# Mutations in a minibinder against a WXG100 family protein

The target was a WXG100 family type VII secretion target from Mycobacteriales.

Target sequence: MSSVHEKLIADVQNLSRQCDATDRQIAGLQSQLGSSVRQLHTLLGTGGGGAIGQLMTSLSQAQVDIGRMSENVRRTKQAADDYAGHLRGLM

Starting binder sequence: MDVKEEKRRAAEILKNLANELLFLTEEISKNDDGVRADVQRVERRVLDIMRFAAELEEEEEEE

Predicted complex (target, then binder):
């Protein structure tokens, strides 16, 4: 059994754990962003002028970008888990 | 609540949100190169948020 293979498996598993932690951080931020948008609607109104509309569009785009980050992190985790399983099969 | 106080509170919310977004992007950038493009897009959204917050504060000061 090669120590290089063991190190590689450990590194891949560490990446998987980091993806889990990152996904939890993203979920927390998604919740806070939603709460902040609701508070801003209360304070600034929903039908304000172009500047308020632009702000709400930017916040919606941030929500989309954060969602894409979550999806990419989840795909990275899945790939890492699959690769670690493959490496173990070679040992 | 008057318009001035509403703008002040909104600017505070925006600045707090921007700071948390920056913190998340910094943490993610350390741990996952696969999300770099998404991180850069979020960082651009943070700049928009901070600009809007600054405009609210300037309106507040002008009365």
């Amino acid at each position: 059994m090669s120590s290089v293979h063991e190190k590689l498996i450990a590194d891949v598993q560490n990446l998987s754990r980091q993806c889990d932690a990152t996904d939890r951080q993203i979920a927390g931020l998604q919740s806070q962003l939603g709460s902040s948008v609701r508070q801003l609607h209360t304070l600034l109104g929903t039908g304000g002028g172009g500047a308020i509309g632009q702000l709400m569009t930017s916040l919606s785009q941030a929500q989309v970008d954060i969602g894409r980050m979550s999806e990419n992190v989840r795909r990275t985790k899945q790939a890492a888990d699959d690769y670690a399983g493959h490496l173990r099969g070679l040992m | 609540m008057d318009v001035k106080e509403e703008k002040r509170r909104a600017a505070e919310i925006l600045k707090n949100l921007a700071n948390e977004l920056l913190f998340l992007t910094e943490e993610i950038s350390k741990n996952d190169d696969g999300v770099r493009a998404d991180v850069q897009r979020v960082e651009r959204r943070v700049l928009d948020i901070m600009r809007f917050a600054a405009e609210l504060e300037e309106e507040e000061e002008e009365e």

All structures and binding outcomes below were computed, and none was confirmed by experiment.

## E6L

The E6L variant was less likely to bind, by the model, than the starting sequence. Glu6, in the binder's first helix, had only grazed target Leu43. Leucine might have seemed a suitable partner, but the variant could not be placed reliably on the target, and so faint an original contact did not explain why.

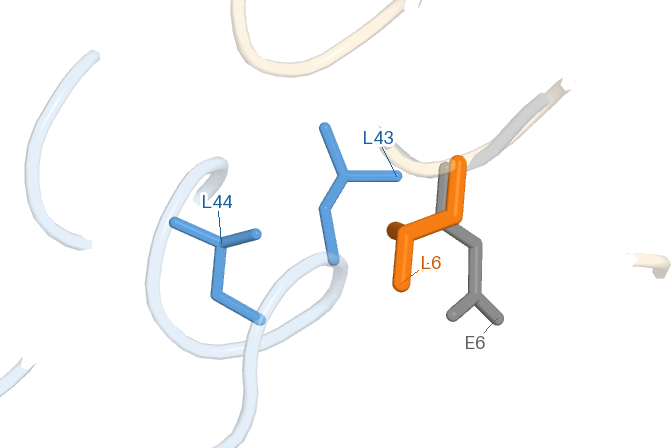
E6L laid onto the parent's pose near target Leu43 and Leu44, with the old side chain gray, the new one orange and target residues blue. In every panel, a dashed line is a polar contact in that particular model; some don't hold up in repeat predictions, and the text doesn't count them.

## L17F

L17F lowered the predicted likelihood of binding. Binder Leu17 had rested against target Leu33 from the first helix, whereas phenylalanine left the complex without a dependable pose. Both side chains are hydrophobic, so the larger, rigid ring was probably a poor fit.

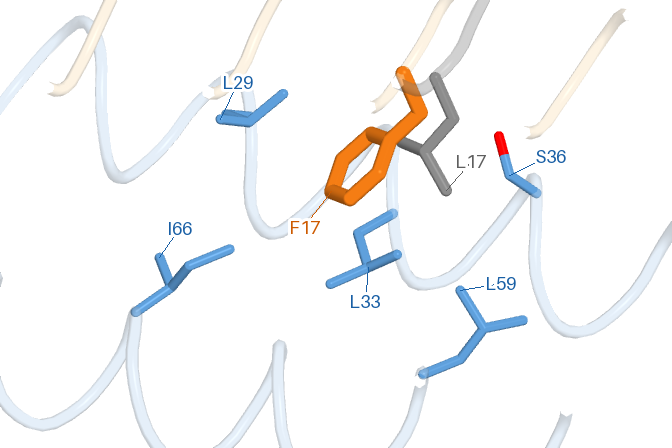
L17F with target Leu29, Leu33, Ser36, Leu59 and Ile66.

## L24S

With L24S, the binder was more likely to bind, by the model, and this variant became the parent sequence. Leu24 in the first helix had lain against target Gln25, Ile26 and Leu29. Serine retained only the Leu29 contact, while binder Val39 in the second helix gained one with target Met69. The smaller residue may have allowed the helices to settle better against the target.

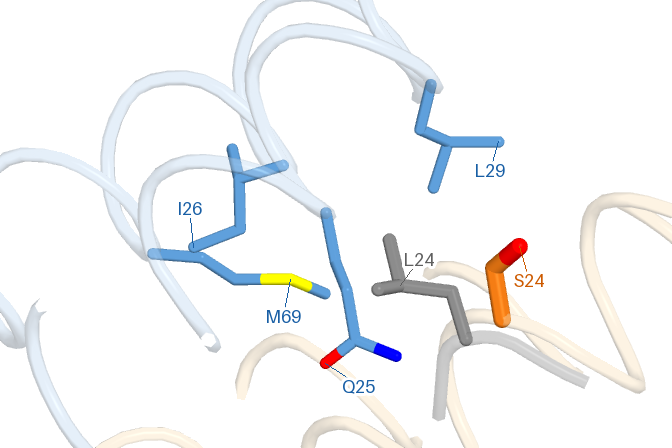
L24S with target Gln25, Ile26, Leu29 and Met69.

## E6W and I28Y

Combining E6W with I28Y made binding far less likely in the model. In the parent sequence, Glu6 had contacted target Leu43, and Ile28, further along the same helix, had met target Thr22 and Ile26. The variant had no credible pose. Either aromatic ring could have crowded the interface, but their effects were not separated.

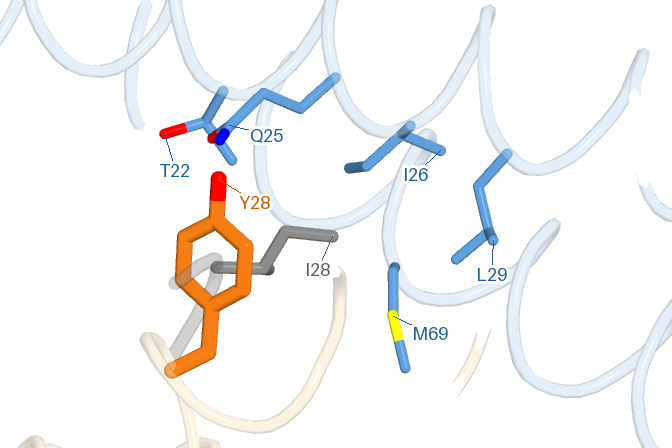
I28Y laid onto the parent's pose, with target Thr22, Gln25, Ile26, Leu29 and Met69.

## D32E and R41K

The model rated the variant carrying D32E and R41K as less likely to bind. Asp32, in the binder's connecting loop, had brushed target Val73 and Thr76. Arg41, in the second helix, had formed a salt bridge with target Asp65 despite lying near the like-charged target Arg68. Both mutations preserved charge, yet the pose became uncertain, suggesting that side-chain length or shape mattered at one or both sites.

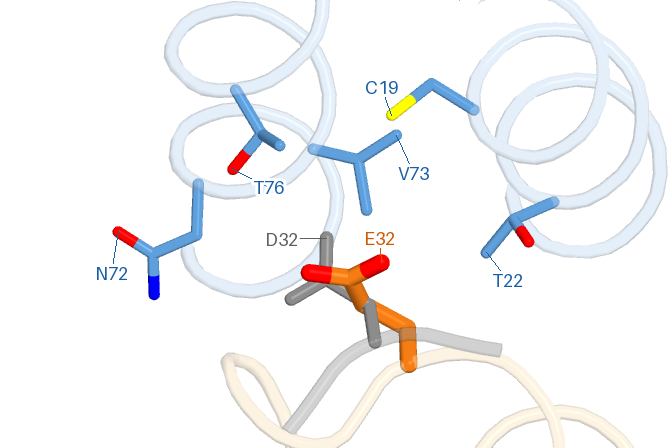
D32E with target Cys19, Thr22, Asn72, Val73 and Thr76.

## D38N

D38N left the binder far less likely to bind, according to the model. From the second helix, Asp38 had made a salt bridge to target Arg68, a hydrogen bond to Asn72 and a contact with Met69. Asparagine is similar in size but neutral, and it gave no trustworthy pose. The attraction to target Arg68 apparently outweighed any repulsion from target Asp65 nearby.

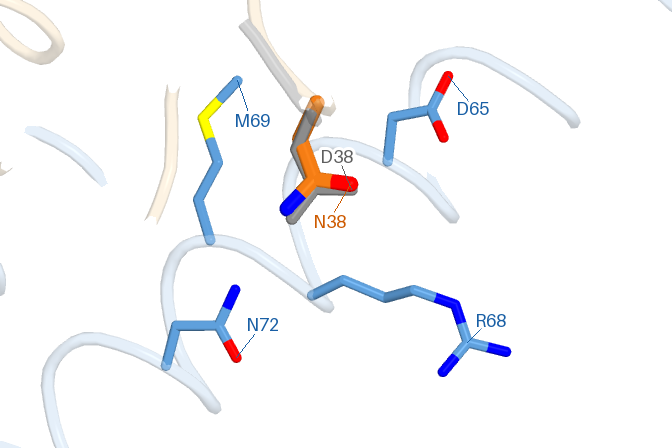
D38N with target Asp65, Arg68, Met69 and Asn72.

## V42Y

Predicted binding became far less likely with V42Y. Binder Val42, a helical turn beyond Asp38, had sat against target Asp65 and Met69. The tyrosine variant could not be positioned with confidence, plausibly because a space suited to valine could not hold a phenol ring.

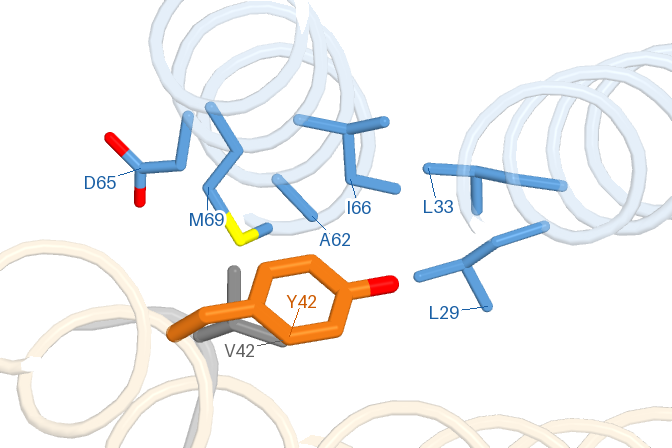
V42Y with target Leu29, Leu33, Ala62, Asp65, Ile66 and Met69.

## M1S and G34S

Together, M1S and G34S gave a variant that was more likely to bind, by the model, and both were carried forward. At the binder's N-terminus, Ser1 lost the faint contact of methionine with target Leu43. Early in the second helix, Ser34 lightly touched target Asn72 and Thr76, where glycine had reached only Asn72. Binder Arg9 gained a contact with target Leu43, and binder Val42 lost one with target Met69. Replacing glycine may have steadied the helix, although neither mutation could be credited alone.

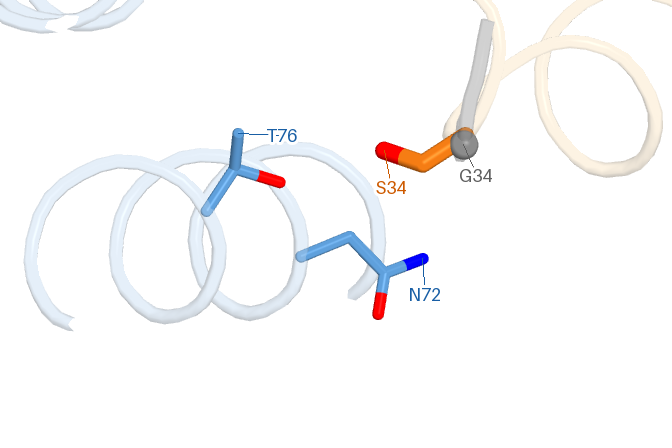
G34S with target Asn72 and Thr76.

## F52V

F52V was about as likely to bind as the parent sequence, by the model, and was not kept. Phe52, late in the binder's second helix, had covered target Ala51, Ile52 and Leu55, whereas valine reached only Leu55. The ring's additional contacts thus seemed dispensable.

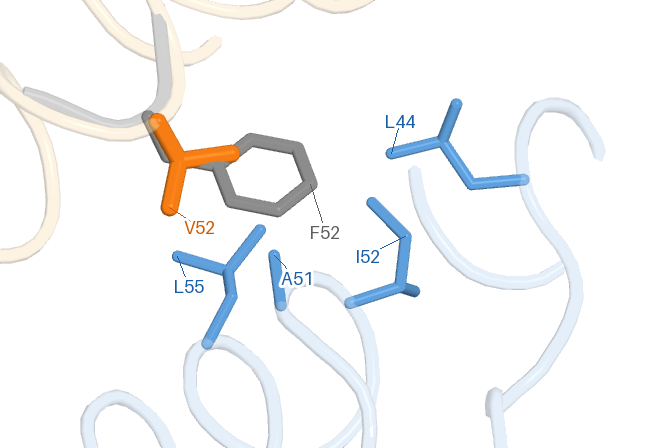
F52V with target Leu44, Ala51, Ile52 and Leu55.

## D48N and I49A

The pairing of D48N and I49A, both in the second helix, was judged far less likely to bind by the model. The hydrogen bond from binder Asp48 to target Ser58 faded to a marginal contact. Ala49 kept the contact of isoleucine with target Leu59 and added Leu55.

The surroundings shifted as well. Binder Phe52 exchanged target Ala51 and Ile52 for Gln54, while binder Leu14 and Leu17 gained target Leu59 and Gln32, respectively. The lost hydrogen bond, the reduced hydrophobic bulk or both may have unsettled the fit.

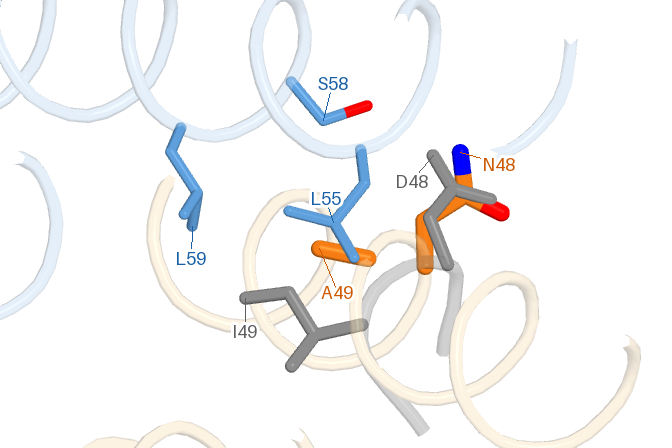
D48N and I49A with target Leu55, Ser58 and Leu59.

## N31Q

N31Q raised the modelled likelihood of binding and entered the parent sequence. Asn31, at the end of the binder's first helix, had only skimmed target Gln18, Thr22 and Gln25. Glutamine formed hydrogen bonds with target Thr22 and Gln25, probably because its extra methylene brought the amide within reach.

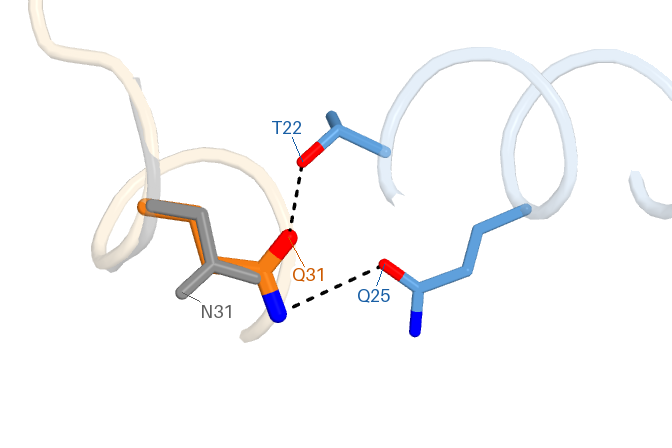
N31Q with target Thr22 and Gln25.

## E20L

After E20L, binding was predicted to be about as likely as before, and the parent sequence was retained. Glu20 in the first helix had made slight contact with target Leu29 and Gln32. Leucine packed more fully against both, and binder Asp38 gained a contact with target Asp65, but the added packing brought no evident benefit.

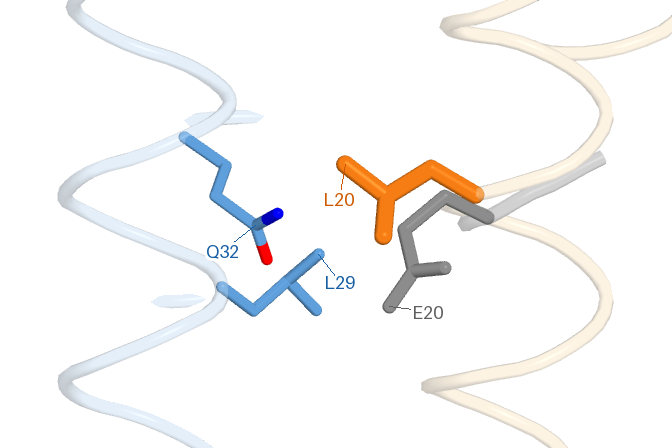
E20L with target Leu29 and Gln32.

## V35T and I49M

The variant with V35T and I49M was more likely to bind, by the model, and became the parent sequence. Both second-helix positions kept their partners, with Thr35 on target Met69 and Met49 on target Leu59. Elsewhere, binder Asp32 gained a hydrogen bond to target Thr76, and binder Asp38 packed against target Asp65. Threonine's hydroxyl or methionine's flexibility may have refined the fit, but neither was tested alone.

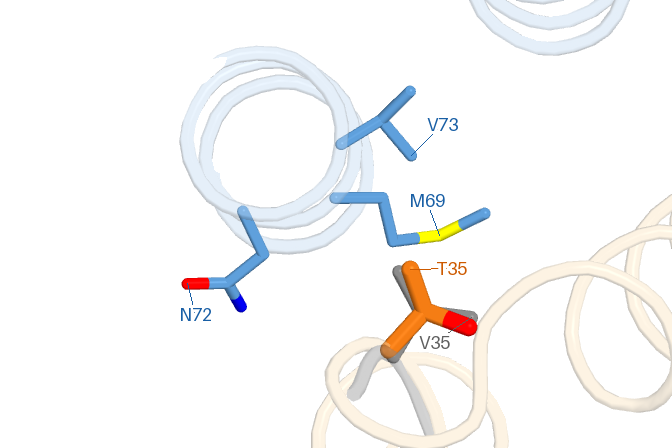
V35T with target Met69, Asn72 and Val73.

## E20L in the updated parent sequence

Introduced again, E20L left the predicted likelihood of binding essentially unchanged and was not adopted. Binder Glu20 already lay against target Leu29 and Gln32, and leucine did the same. The aliphatic part of glutamate presumably supplied enough packing.

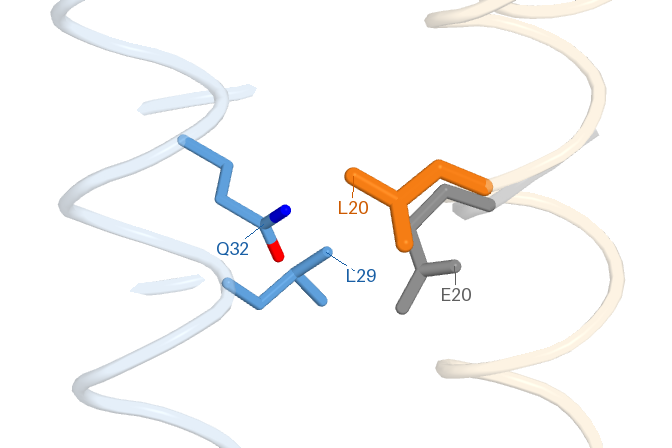
E20L with target Leu29 and Gln32.

## N19A and R45K

With N19A and R45K, the binder was no more or less likely to bind, by the model, and neither mutation was retained. Position 19 in the first helix had no persistent target contact as either residue. In the second helix, Lys45 preserved arginine's contacts with target Ser58, Gln61 and Ala62 and added a salt bridge to Asp65. Binder Arg41 already paired with that aspartate, which may have limited the value of another partner.

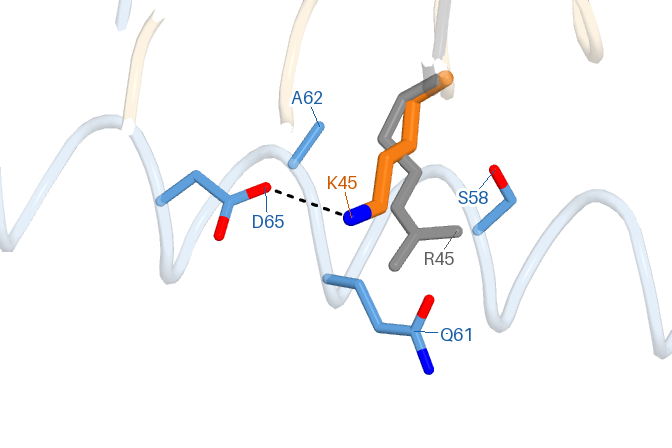
R45K with target Ser58, Gln61, Ala62 and Asp65.

## D38N and F52V

Binding was less likely, by the model, when D38N accompanied F52V, and both were discarded. Binder Asn38 stayed against target Asp65 and Met69 but lost the salt bridge to Arg68 and the hydrogen bond to Asn72. Binder Val52 again reached only target Leu55. The earlier single mutations pointed to D38N as the probable cause.

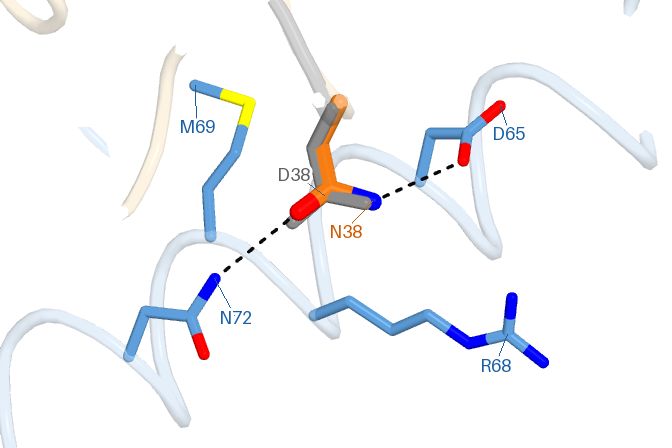
D38N with target Asp65, Arg68, Met69 and Asn72.

## R45K

Alone, R45K made binding about equally likely in the model, so arginine was kept. Binder Lys45 again met target Ser58, Gln61 and Ala62 and formed a salt bridge with Asp65. Either long, basic side chain appeared adequate here.

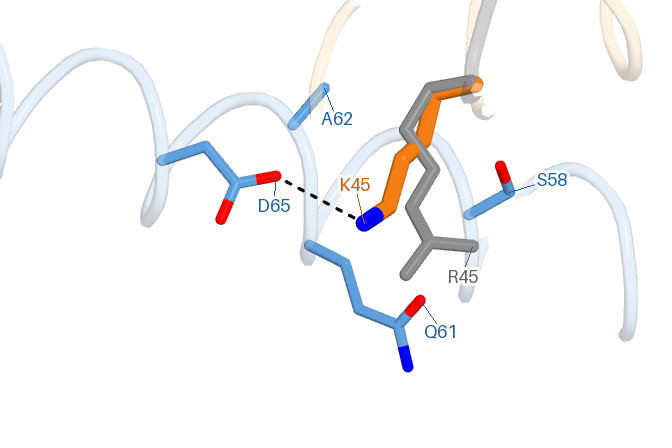
R45K with target Ser58, Gln61, Ala62 and Asp65.

## Final design and target preferences

The best design carried M1S, L24S, N31Q, G34S, V35T and I49M. It had a confidently predicted interface and was far more likely to bind, by the model, than the starting sequence.

Final binder sequence: SDVKEEKRRAAEILKNLANELLFSTEEISKQDDSTRADVQRVERRVLDMMRFAAELEEEEEEE

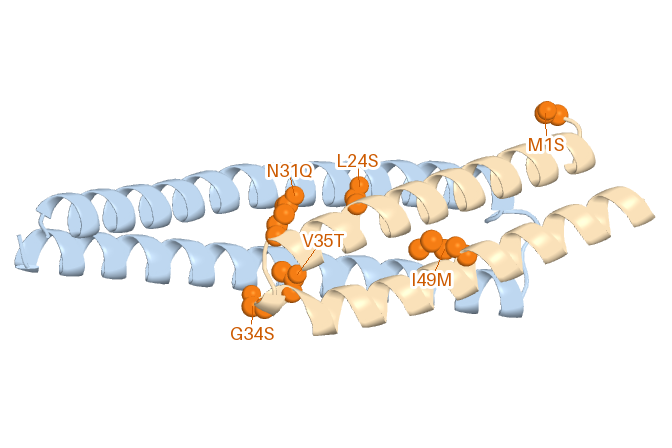
The final complex, with the target pale blue, the binder pale orange and side chains that differ from the start as orange spheres.

The predictions favored two helices presenting mostly aliphatic side chains to the target's helical surface. Binder Ala10, Ile13, Leu14 and Leu17 covered target Leu33, Leu40, Leu43, Leu44 and Leu55. Binder Ile28, Thr35 and Val39 surrounded target Met69, and binder Met49 met target Leu59. At binder position 24, serine was preferred to leucine.

Among polar contacts, the clearest predicted preference was for aspartate at binder position 38, facing target Arg68 and Asn72. Glutamine at position 31 was favored for reaching target Thr22. The best design also kept Asp32, Arg41 and Asp48, paired with target Thr76, Asp65 and Ser58, respectively, although these were only mutated in combinations. Binder positions 20, 45 and 52 tolerated the alternatives tried.

The predictions argued against neutralizing binder Asp38, placing aromatic rings at positions 17 or 42, or replacing Glu6 with leucine. They also disfavored E6W with I28Y, D32E with R41K, and D48N with I49A.